# Nanobody substitutions against a Haloferax DUSAM domain-containing protein

The target was a DUSAM domain-containing protein from Haloferax, possibly a single domain of it.

Target sequence: MTDAVDLPVRVRDALTAAFGDAREAIRSGDTETARECTEKASRILQHKVPPSPLKEQLKHGLAAVERTVADEPLVASEYLRLMKQLLDE

Starting nanobody, numbered sequentially along the chain: QVQLVESGGGLVQAGGSLRLSCAASRSDVSFNLMGWYRQAPGKQRELVADIFNNGNTNYADSVKGRFTIARDNAKNTAYLQMNSLKPEDTAVYYCNAASLGPGATALWGQGTQVTVSS

Folding the sequences together gives this model.
Amino acid sequence: MTDAVDLPVRVRDALTAAFGDAREAIRSGDTETARECTEKASRILQHKVPPSPLKEQLKHGLAAVERTVADEPLVASEYLRLMKQLLDE
Amino acid sequence: QVQLVESGGGLVQAGGSLRLSCAASRSDVSFNLMGWYRQAPGKQRELVADIFNNGNTNYADSVKGRFTIARDNAKNTAYLQMNSLKPEDTAVYYCNAASLGPGATALWGQGTQVTVSS
Repeated sequence: MTDAVDLPVRVRDALTAAFGDAREAIRSGDTETARECTEKASRILQHKVPPSPLKEQLKHGLAAVERTVADEPLVASEYLRLMKQLLDE
Repeated sequence: QVQLVESGGGLVQAGGSLRLSCAASRSDVSFNLMGWYRQAPGKQRELVADIFNNGNTNYADSVKGRFTIARDNAKNTAYLQMNSLKPEDTAVYYCNAASLGPGATALWGQGTQVTVSS
């Protein structure tokens, strides 16, 4: 079982997929798709993840992706990877 | 405010070694991620290696087995040991650090030149 927050497997998988899809879009140079993926992740986070330190970290990470995806896509991709890693804890 | 200070670049013959350091200017700021990117003339900036605060690492395929990244959380410093250097490793190396805490941020160092002569 996960330690910090009891996320249903479906929620963890959906967030992981959204972060992965965003990274793929960044790799393709498709900033608009990357933003759509992170907006989807934001909605999942808002509606499916209870108040927790993990939720706050992911909120900060998604804001960081939004600030960096256009001008520093490699940095945005690293924020997304960090967020995926947090979900695997 | 926090700055990243890089050191350790220079000129080296192929097969040689260099060790890059990247120190945050304040020890009371922690980062989830520290690492290096590099950019050769006419190329896009690419990830070389990074390390998370839990010790997990990632490496570009082109440097696996030759480069080792480490961090000292007490000194808020990351190190990149570069062995078996090749002319293809010639680039400006940029340190990066990122945090997911309140006011999430990403910082870049000024870049340090690494030149590997054949």

All structures and binding effects described here came from computation, not from experiment.

## Candidate 1: P102G and A106S

The pair P102G and A106S, compared with the starting design, was predicted to reduce affinity for the target. In the binder's CDR3 loop, Pro102 had rested against target His60, while Ala106 had packed on target Tyr79 and hydrogen-bonded to it through the backbone. The variant could not be placed reliably on the target, so its contacts were unknown. The start remained the running best.

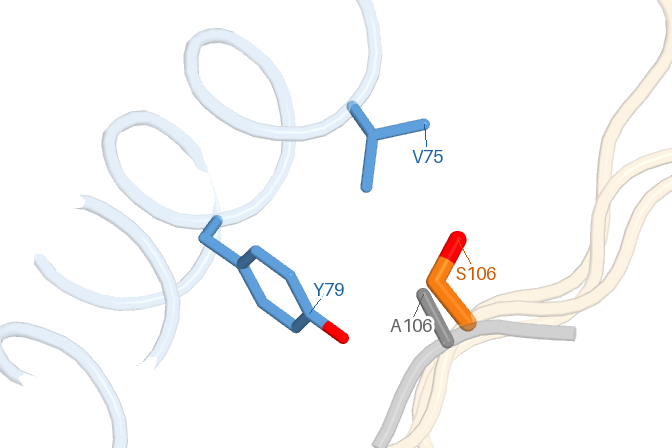
A106S beside target Val75 and Tyr79, with the old side chain in gray, the new one in orange and target residues in blue. In every panel, a dashed line is a polar contact in that particular model; the discussion ignores those that don't recur across predictions.

## Candidate 2: F52Y and P102V

With F52Y and P102V, binding was predicted to be poorer. Phe52, in CDR2, had lain against target Leu82 and Gln85. Tyrosine added a hydroxyl to that ring, and valine removed proline's constraint on the CDR3 backbone. No dependable binding arrangement emerged, and either change could have been responsible.

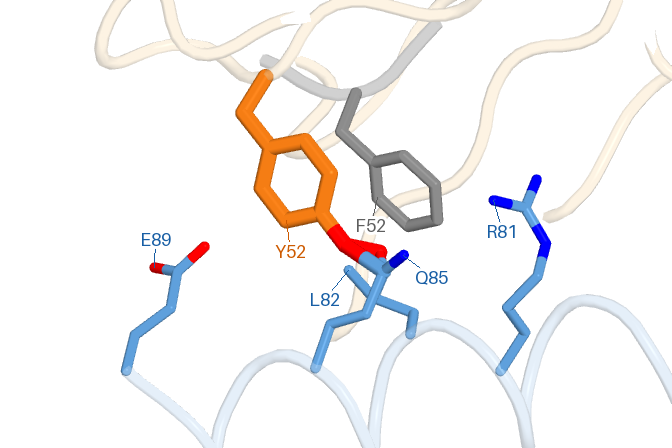
F52Y with target Arg81, Leu82, Gln85 and Glu89.

## Candidate 3: N56R and P102G

Predicted binding strength for the N56R/P102G variant was lower than for the running best. Asn56, in CDR2, had only grazed target Gln85, and the variant's position was again uncertain. Every candidate lacking Pro102 had lost ground, suggesting that its rigid ring helped shape the loop, although each also carried a second substitution.

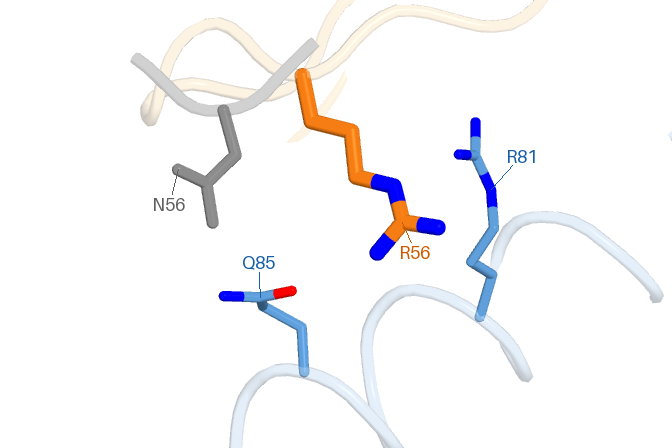
N56R near target Arg81 and Gln85.

## Candidate 4: L100I and G101P

Given L100I and G101P, the variant was expected to fall short of the running best. In CDR3, Leu100 had nestled against target Tyr79, Leu82 and Met83, and the backbones of both Leu100 and Gly101 had hydrogen-bonded to target His60. The model found no convincing complex. Isoleucine branches close to the backbone, while proline restricts it and lacks an amide hydrogen, so either might have disturbed this segment.

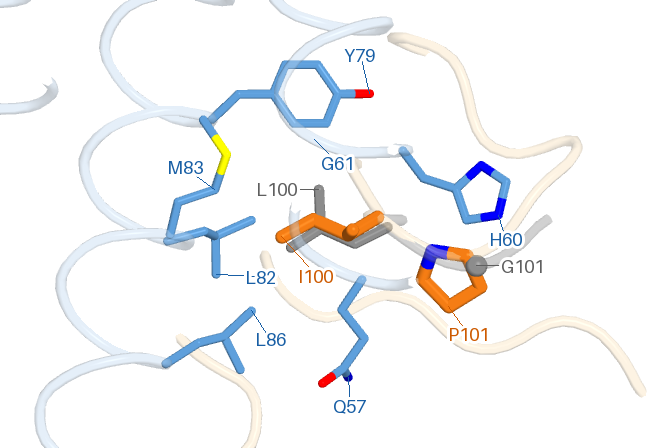
L100I and G101P with target residues including His60, Tyr79, Leu82 and Met83.

## Candidate 5: N58D and A106F

Carrying N58D and A106F, the binder formed a predicted interaction far stronger than that of the running best. In CDR2, Asn58 had scarcely reached target Arg81, whereas the negatively charged Asp58 formed a salt bridge with it. Phe106 kept alanine's contacts with target Tyr79 and extended across Val75 and Glu78, although binder Thr105 lost its backbone hydrogen bond to Tyr79.

Charge pairing and greater buried surface were both plausible contributors. This candidate became the running best.

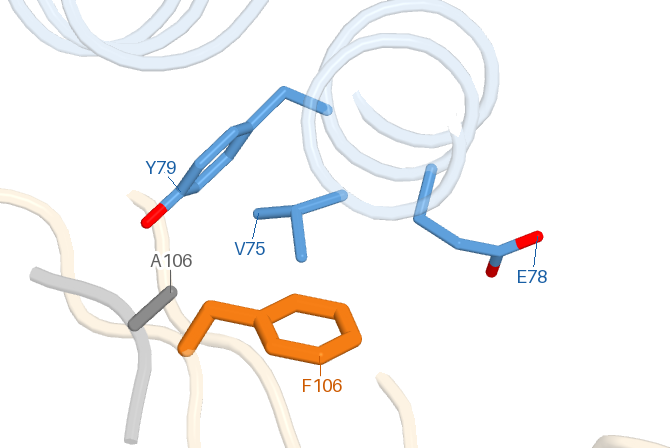
A106F against target Val75, Glu78 and Tyr79.

## Candidate 6: F106S

By the model's reckoning, the F106S variant was a weaker binder than the running best. Serine retained the packing and backbone hydrogen bond with target Tyr79, and binder Thr105 regained its own bond to that residue, but the contacts with target Val75 and Glu78 disappeared. The large ring's coverage of the helix appeared to be worth more than the recovered bond, and Phe106 stayed.

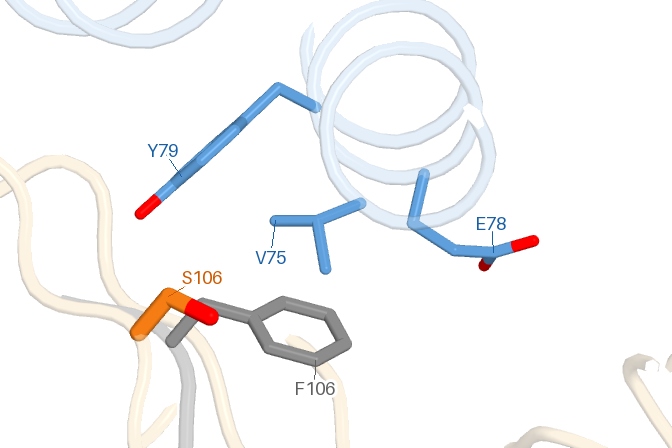
F106S beside target Val75, Glu78 and Tyr79.

## Candidate 7: N32M and N54H

Together, N32M and N54H were predicted to leave affinity about the same as in the running best. In CDR1, Met32 kept asparagine's contact with target Leu82 and also reached Leu86. In CDR2, His54 gave up asparagine's hydrogen bond to target Glu89 and leaned on target Met1 instead. A gain and a loss may have cancelled, or neither mattered much. Neither substitution was retained.

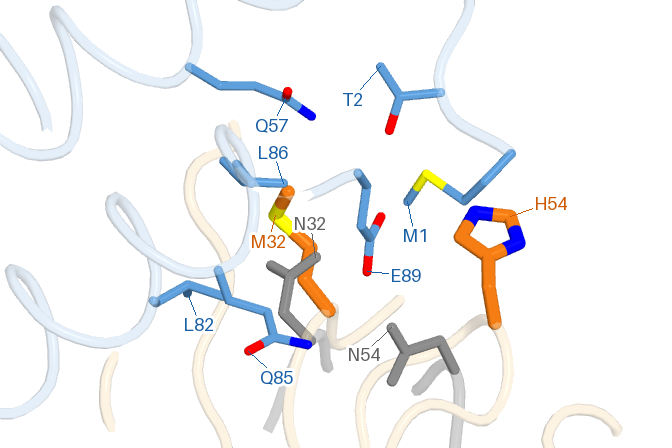
N32M and N54H with target residues including Met1, Leu82, Leu86 and Glu89.

## Candidate 8: L100G

Once L100G was made, binding was predicted to be far poorer. In the running best, Leu100 had touched target Tyr79, Leu82, Met83 and Leu86, besides its backbone bond to His60. Glycine removed the whole side chain, and the variant had no reliable placement. As a lone substitution, it pointed to Leu100 as a hydrophobic anchor, though added loop flexibility may also have contributed.

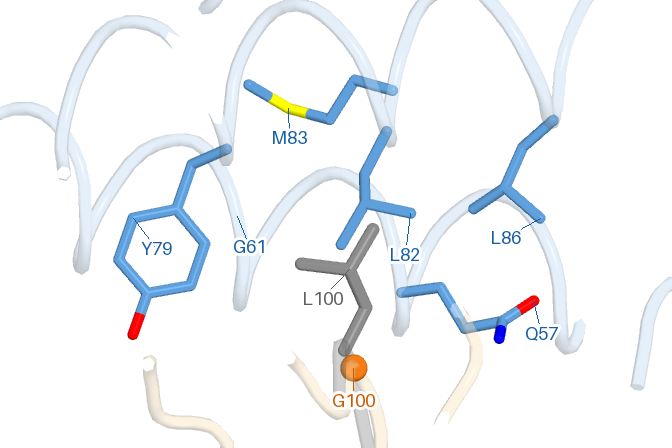
L100G laid onto the earlier design's pose, with target residues including Tyr79, Leu82, Met83 and Leu86.

## Candidate 9: A104G

In the model, binding of the A104G variant seemed weaker than that of the running best. Ala104, in CDR3, had packed against target His60 and Tyr79, while glycine only brushed Arg67 and Tyr79. Binder Asn56 gained packing on target Gln85, but Leu100 lost its backbone bond to His60. Even a single methyl group apparently helped to seat the loop, so alanine stayed.

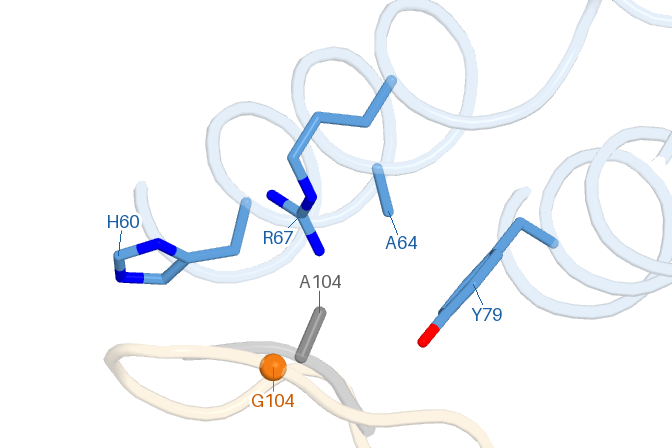
A104G with target His60, Ala64, Arg67 and Tyr79.

## Candidate 10: N32Q

Given N32Q, the variant was expected to surpass the running best in binding the target. Glutamine, one methylene longer than asparagine, packed on the same target residue, Leu82. Elsewhere, binder Leu100 lost contact with target Leu86, and Pro102 stopped packing on His60. These contacts did not explain the improvement. Gln32 was carried forward in the new running best.

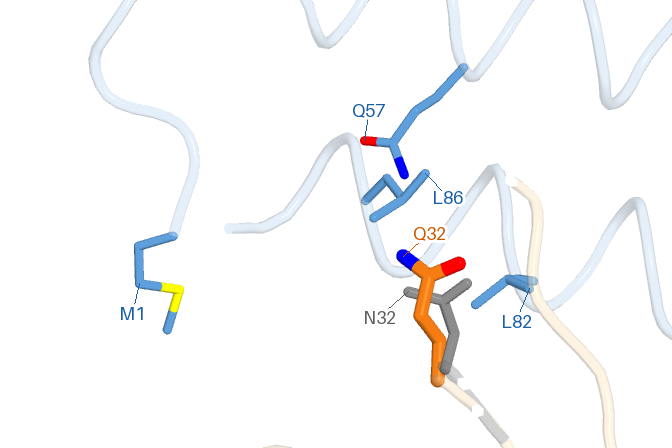
N32Q with target Met1, Gln57, Leu82 and Leu86.

## Candidate 11: Q32Y and L33H

Carrying Q32Y and L33H, the binder formed a weaker modelled interaction than the running best did. Both CDR1 residues had packed on target Leu82. Tyr32 made no lasting contact, while His33 still touched Leu82 but offered a more polar surface to that hydrophobic side chain.

Binder Pro102 and Trp108 gained packing on target His60 and Leu74, respectively, and Gly103 gained a backbone bond to target Arg67. These additions apparently did not compensate for poorer coverage of Leu82.

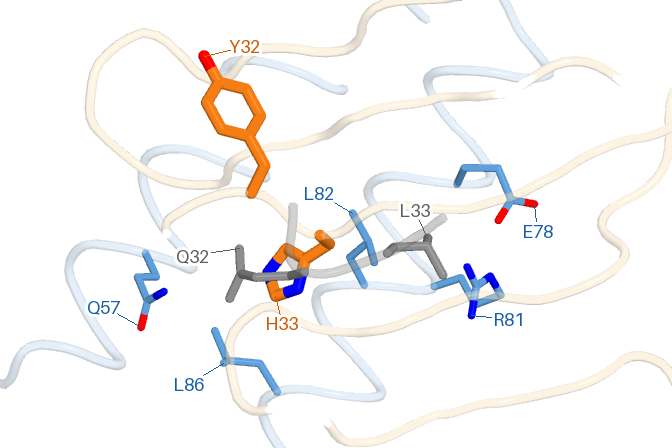
L33H and Q32Y with target residues including Gln57, Leu82 and Leu86.

## Candidate 12: L33I and L100G

By the model's reckoning, the L33I/L100G variant was a far weaker binder than the running best. Leu33 had touched target Leu82, and Leu100 had packed on Gln57, Tyr79 and Leu82 while bonding to His60. No trustworthy complex was obtained. Because L100G alone had caused a similarly large setback, this candidate revealed little about isoleucine at position 33.

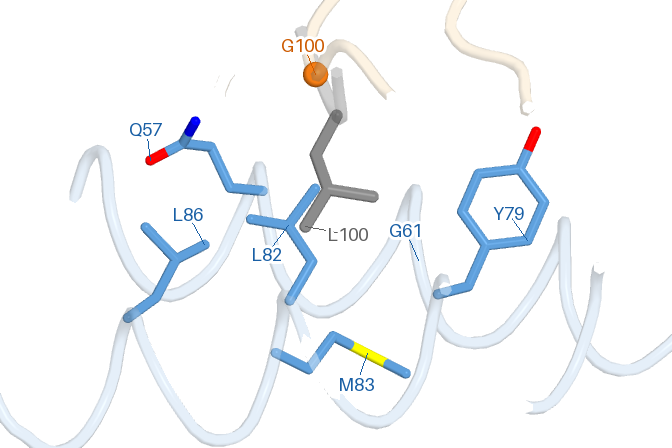
L100G laid onto the earlier design's pose, with target residues including Gln57, Tyr79 and Leu82.

## Candidate 13: S99T and G101R

The pair S99T and G101R, compared with the running best, was predicted to enhance affinity. In CDR3, Thr99 only skimmed target Tyr79 and Leu82, as serine had. Gly101 had by then made just glancing contact with target Gln57 and His60, whereas arginine's long side chain packed on Gln57.

Binder Gln32 also gained a hydrogen bond to target Gln57, Pro102 gained a backbone bond to His60, and Ala104 gained packing on His60. The loop seemed better seated, though neither substitution was tested alone. Both entered the running best.

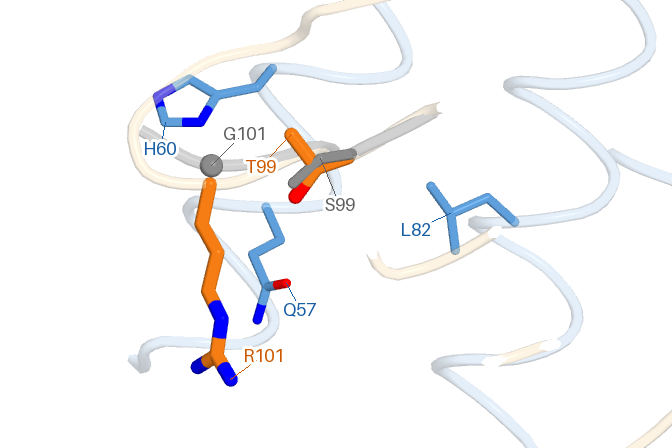
G101R and S99T with target Gln57, His60 and Leu82.

## Candidate 14: L100H and F106L

With L100H and F106L, binding was expected to be far poorer. Leu100 had fitted against target Gln57, Gly61, Tyr79 and Leu82, and Phe106 had spanned Val75, Glu78 and Tyr79. The variant could not be positioned with confidence. A polar ring at one hydrophobic anchor and a smaller side chain at the other were both plausible causes.

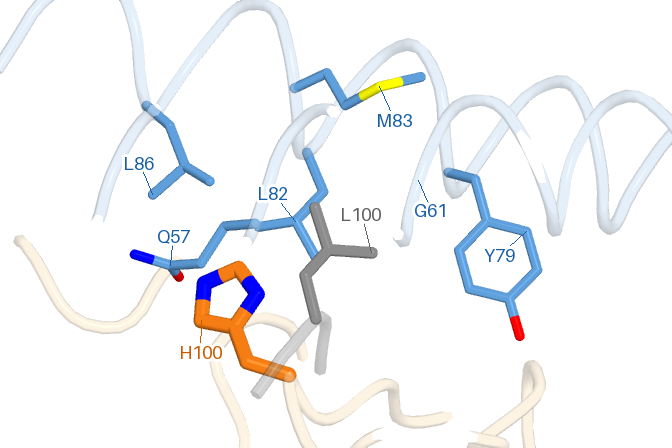
L100H laid onto the earlier design's pose, with target residues including Gln57, Gly61, Tyr79 and Leu82.

## Candidate 15: N56S and D58N

Computed binding strength for the N56S/D58N variant was lower than for the running best. Ser56 lost asparagine's faint contact with target Gln85, and neutral Asn58 reduced the salt bridge with target Arg81 to a marginal touch.

Binder Asn53 gained a hydrogen bond to target Gln85. Leu100 picked up target Met83 and Leu86 but lost its packing on Gln57 and its bond to His60, and Gln32 lost its bond to Gln57. The result fitted a useful role for the charge of Asp58, without isolating it.

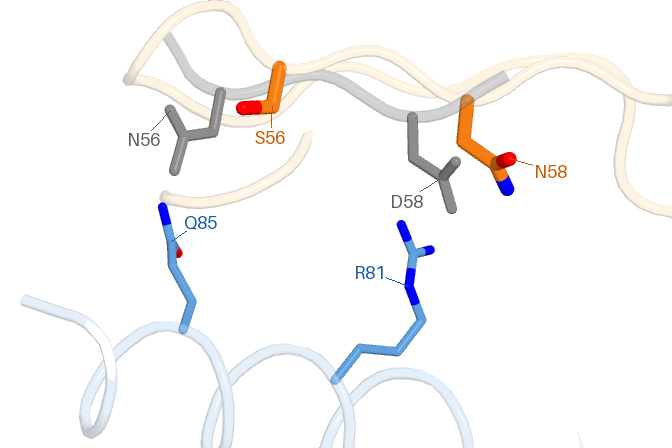
D58N and N56S near target Arg81 and Gln85.

## Candidate 16: F52M and N96I

Given F52M and N96I, the variant was expected to roughly equal the running best. Met52 preserved phenylalanine's packing on target Leu82 and Gln85 but not on Arg81. At the base of CDR3, Ile96 packed on target Glu78, which asparagine had hardly reached. The two changes may have offset each other, and neither was kept.

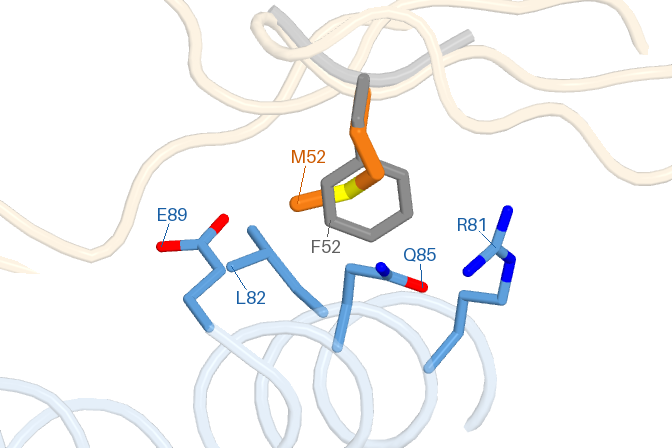
F52M with target Arg81, Leu82, Gln85 and Glu89.

## The resulting design

Candidate 13 was the best overall, carrying N32Q, N58D, S99T, G101R and A106F. It was predicted to bind far better than the start, with a confidently modelled interface.

Final sequence: QVQLVESGGGLVQAGGSLRLSCAASRSDVSFQLMGWYRQAPGKQRELVADIFNNGNTDYADSVKGRFTIARDNAKNTAYLQMNSLKPEDTAVYYCNAATLRPGATFLWGQGTQVTVSS

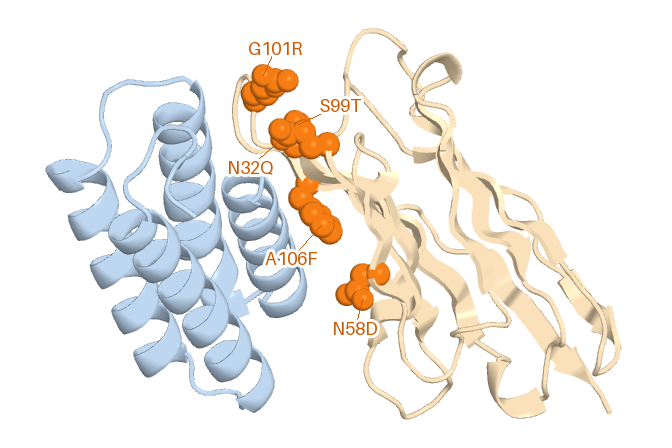
The whole final complex, with the target in pale blue, the binder in pale orange and side chains that differ from the start as orange spheres.

## What this target wanted from a binder

The predictions favored two hydrophobic anchors in CDR3: leucine at position 100, against target Tyr79 and Leu82, and phenylalanine at 106, across target Val75, Glu78 and Tyr79. Between them, the preferred loop had Arg101 (introduced with Thr99) on target Gln57, and Pro102 and Ala104 at target His60, which accepted or donated backbone hydrogen bonds.

Around target Leu82, the best design used Gln32, Leu33 and Phe52, with Gln32 also bonding to target Gln57. Acidic side chains suited target Arg81, which paired with binder Asp50 and Asp58, although Asp50 also lay near the like-charged target Glu78. Framework residues Tyr37, Arg45 and Trp108, never varied, covered target Leu74, Val75 and Glu78 between them.

The clearest substitutions to avoid were glycine at 100 or 104 and serine at 106. Replacing Pro102, neutralizing Asp58 or putting polar rings at 32 and 33 also accompanied weaker predicted binding, but only in combinations that left the individual effects uncertain.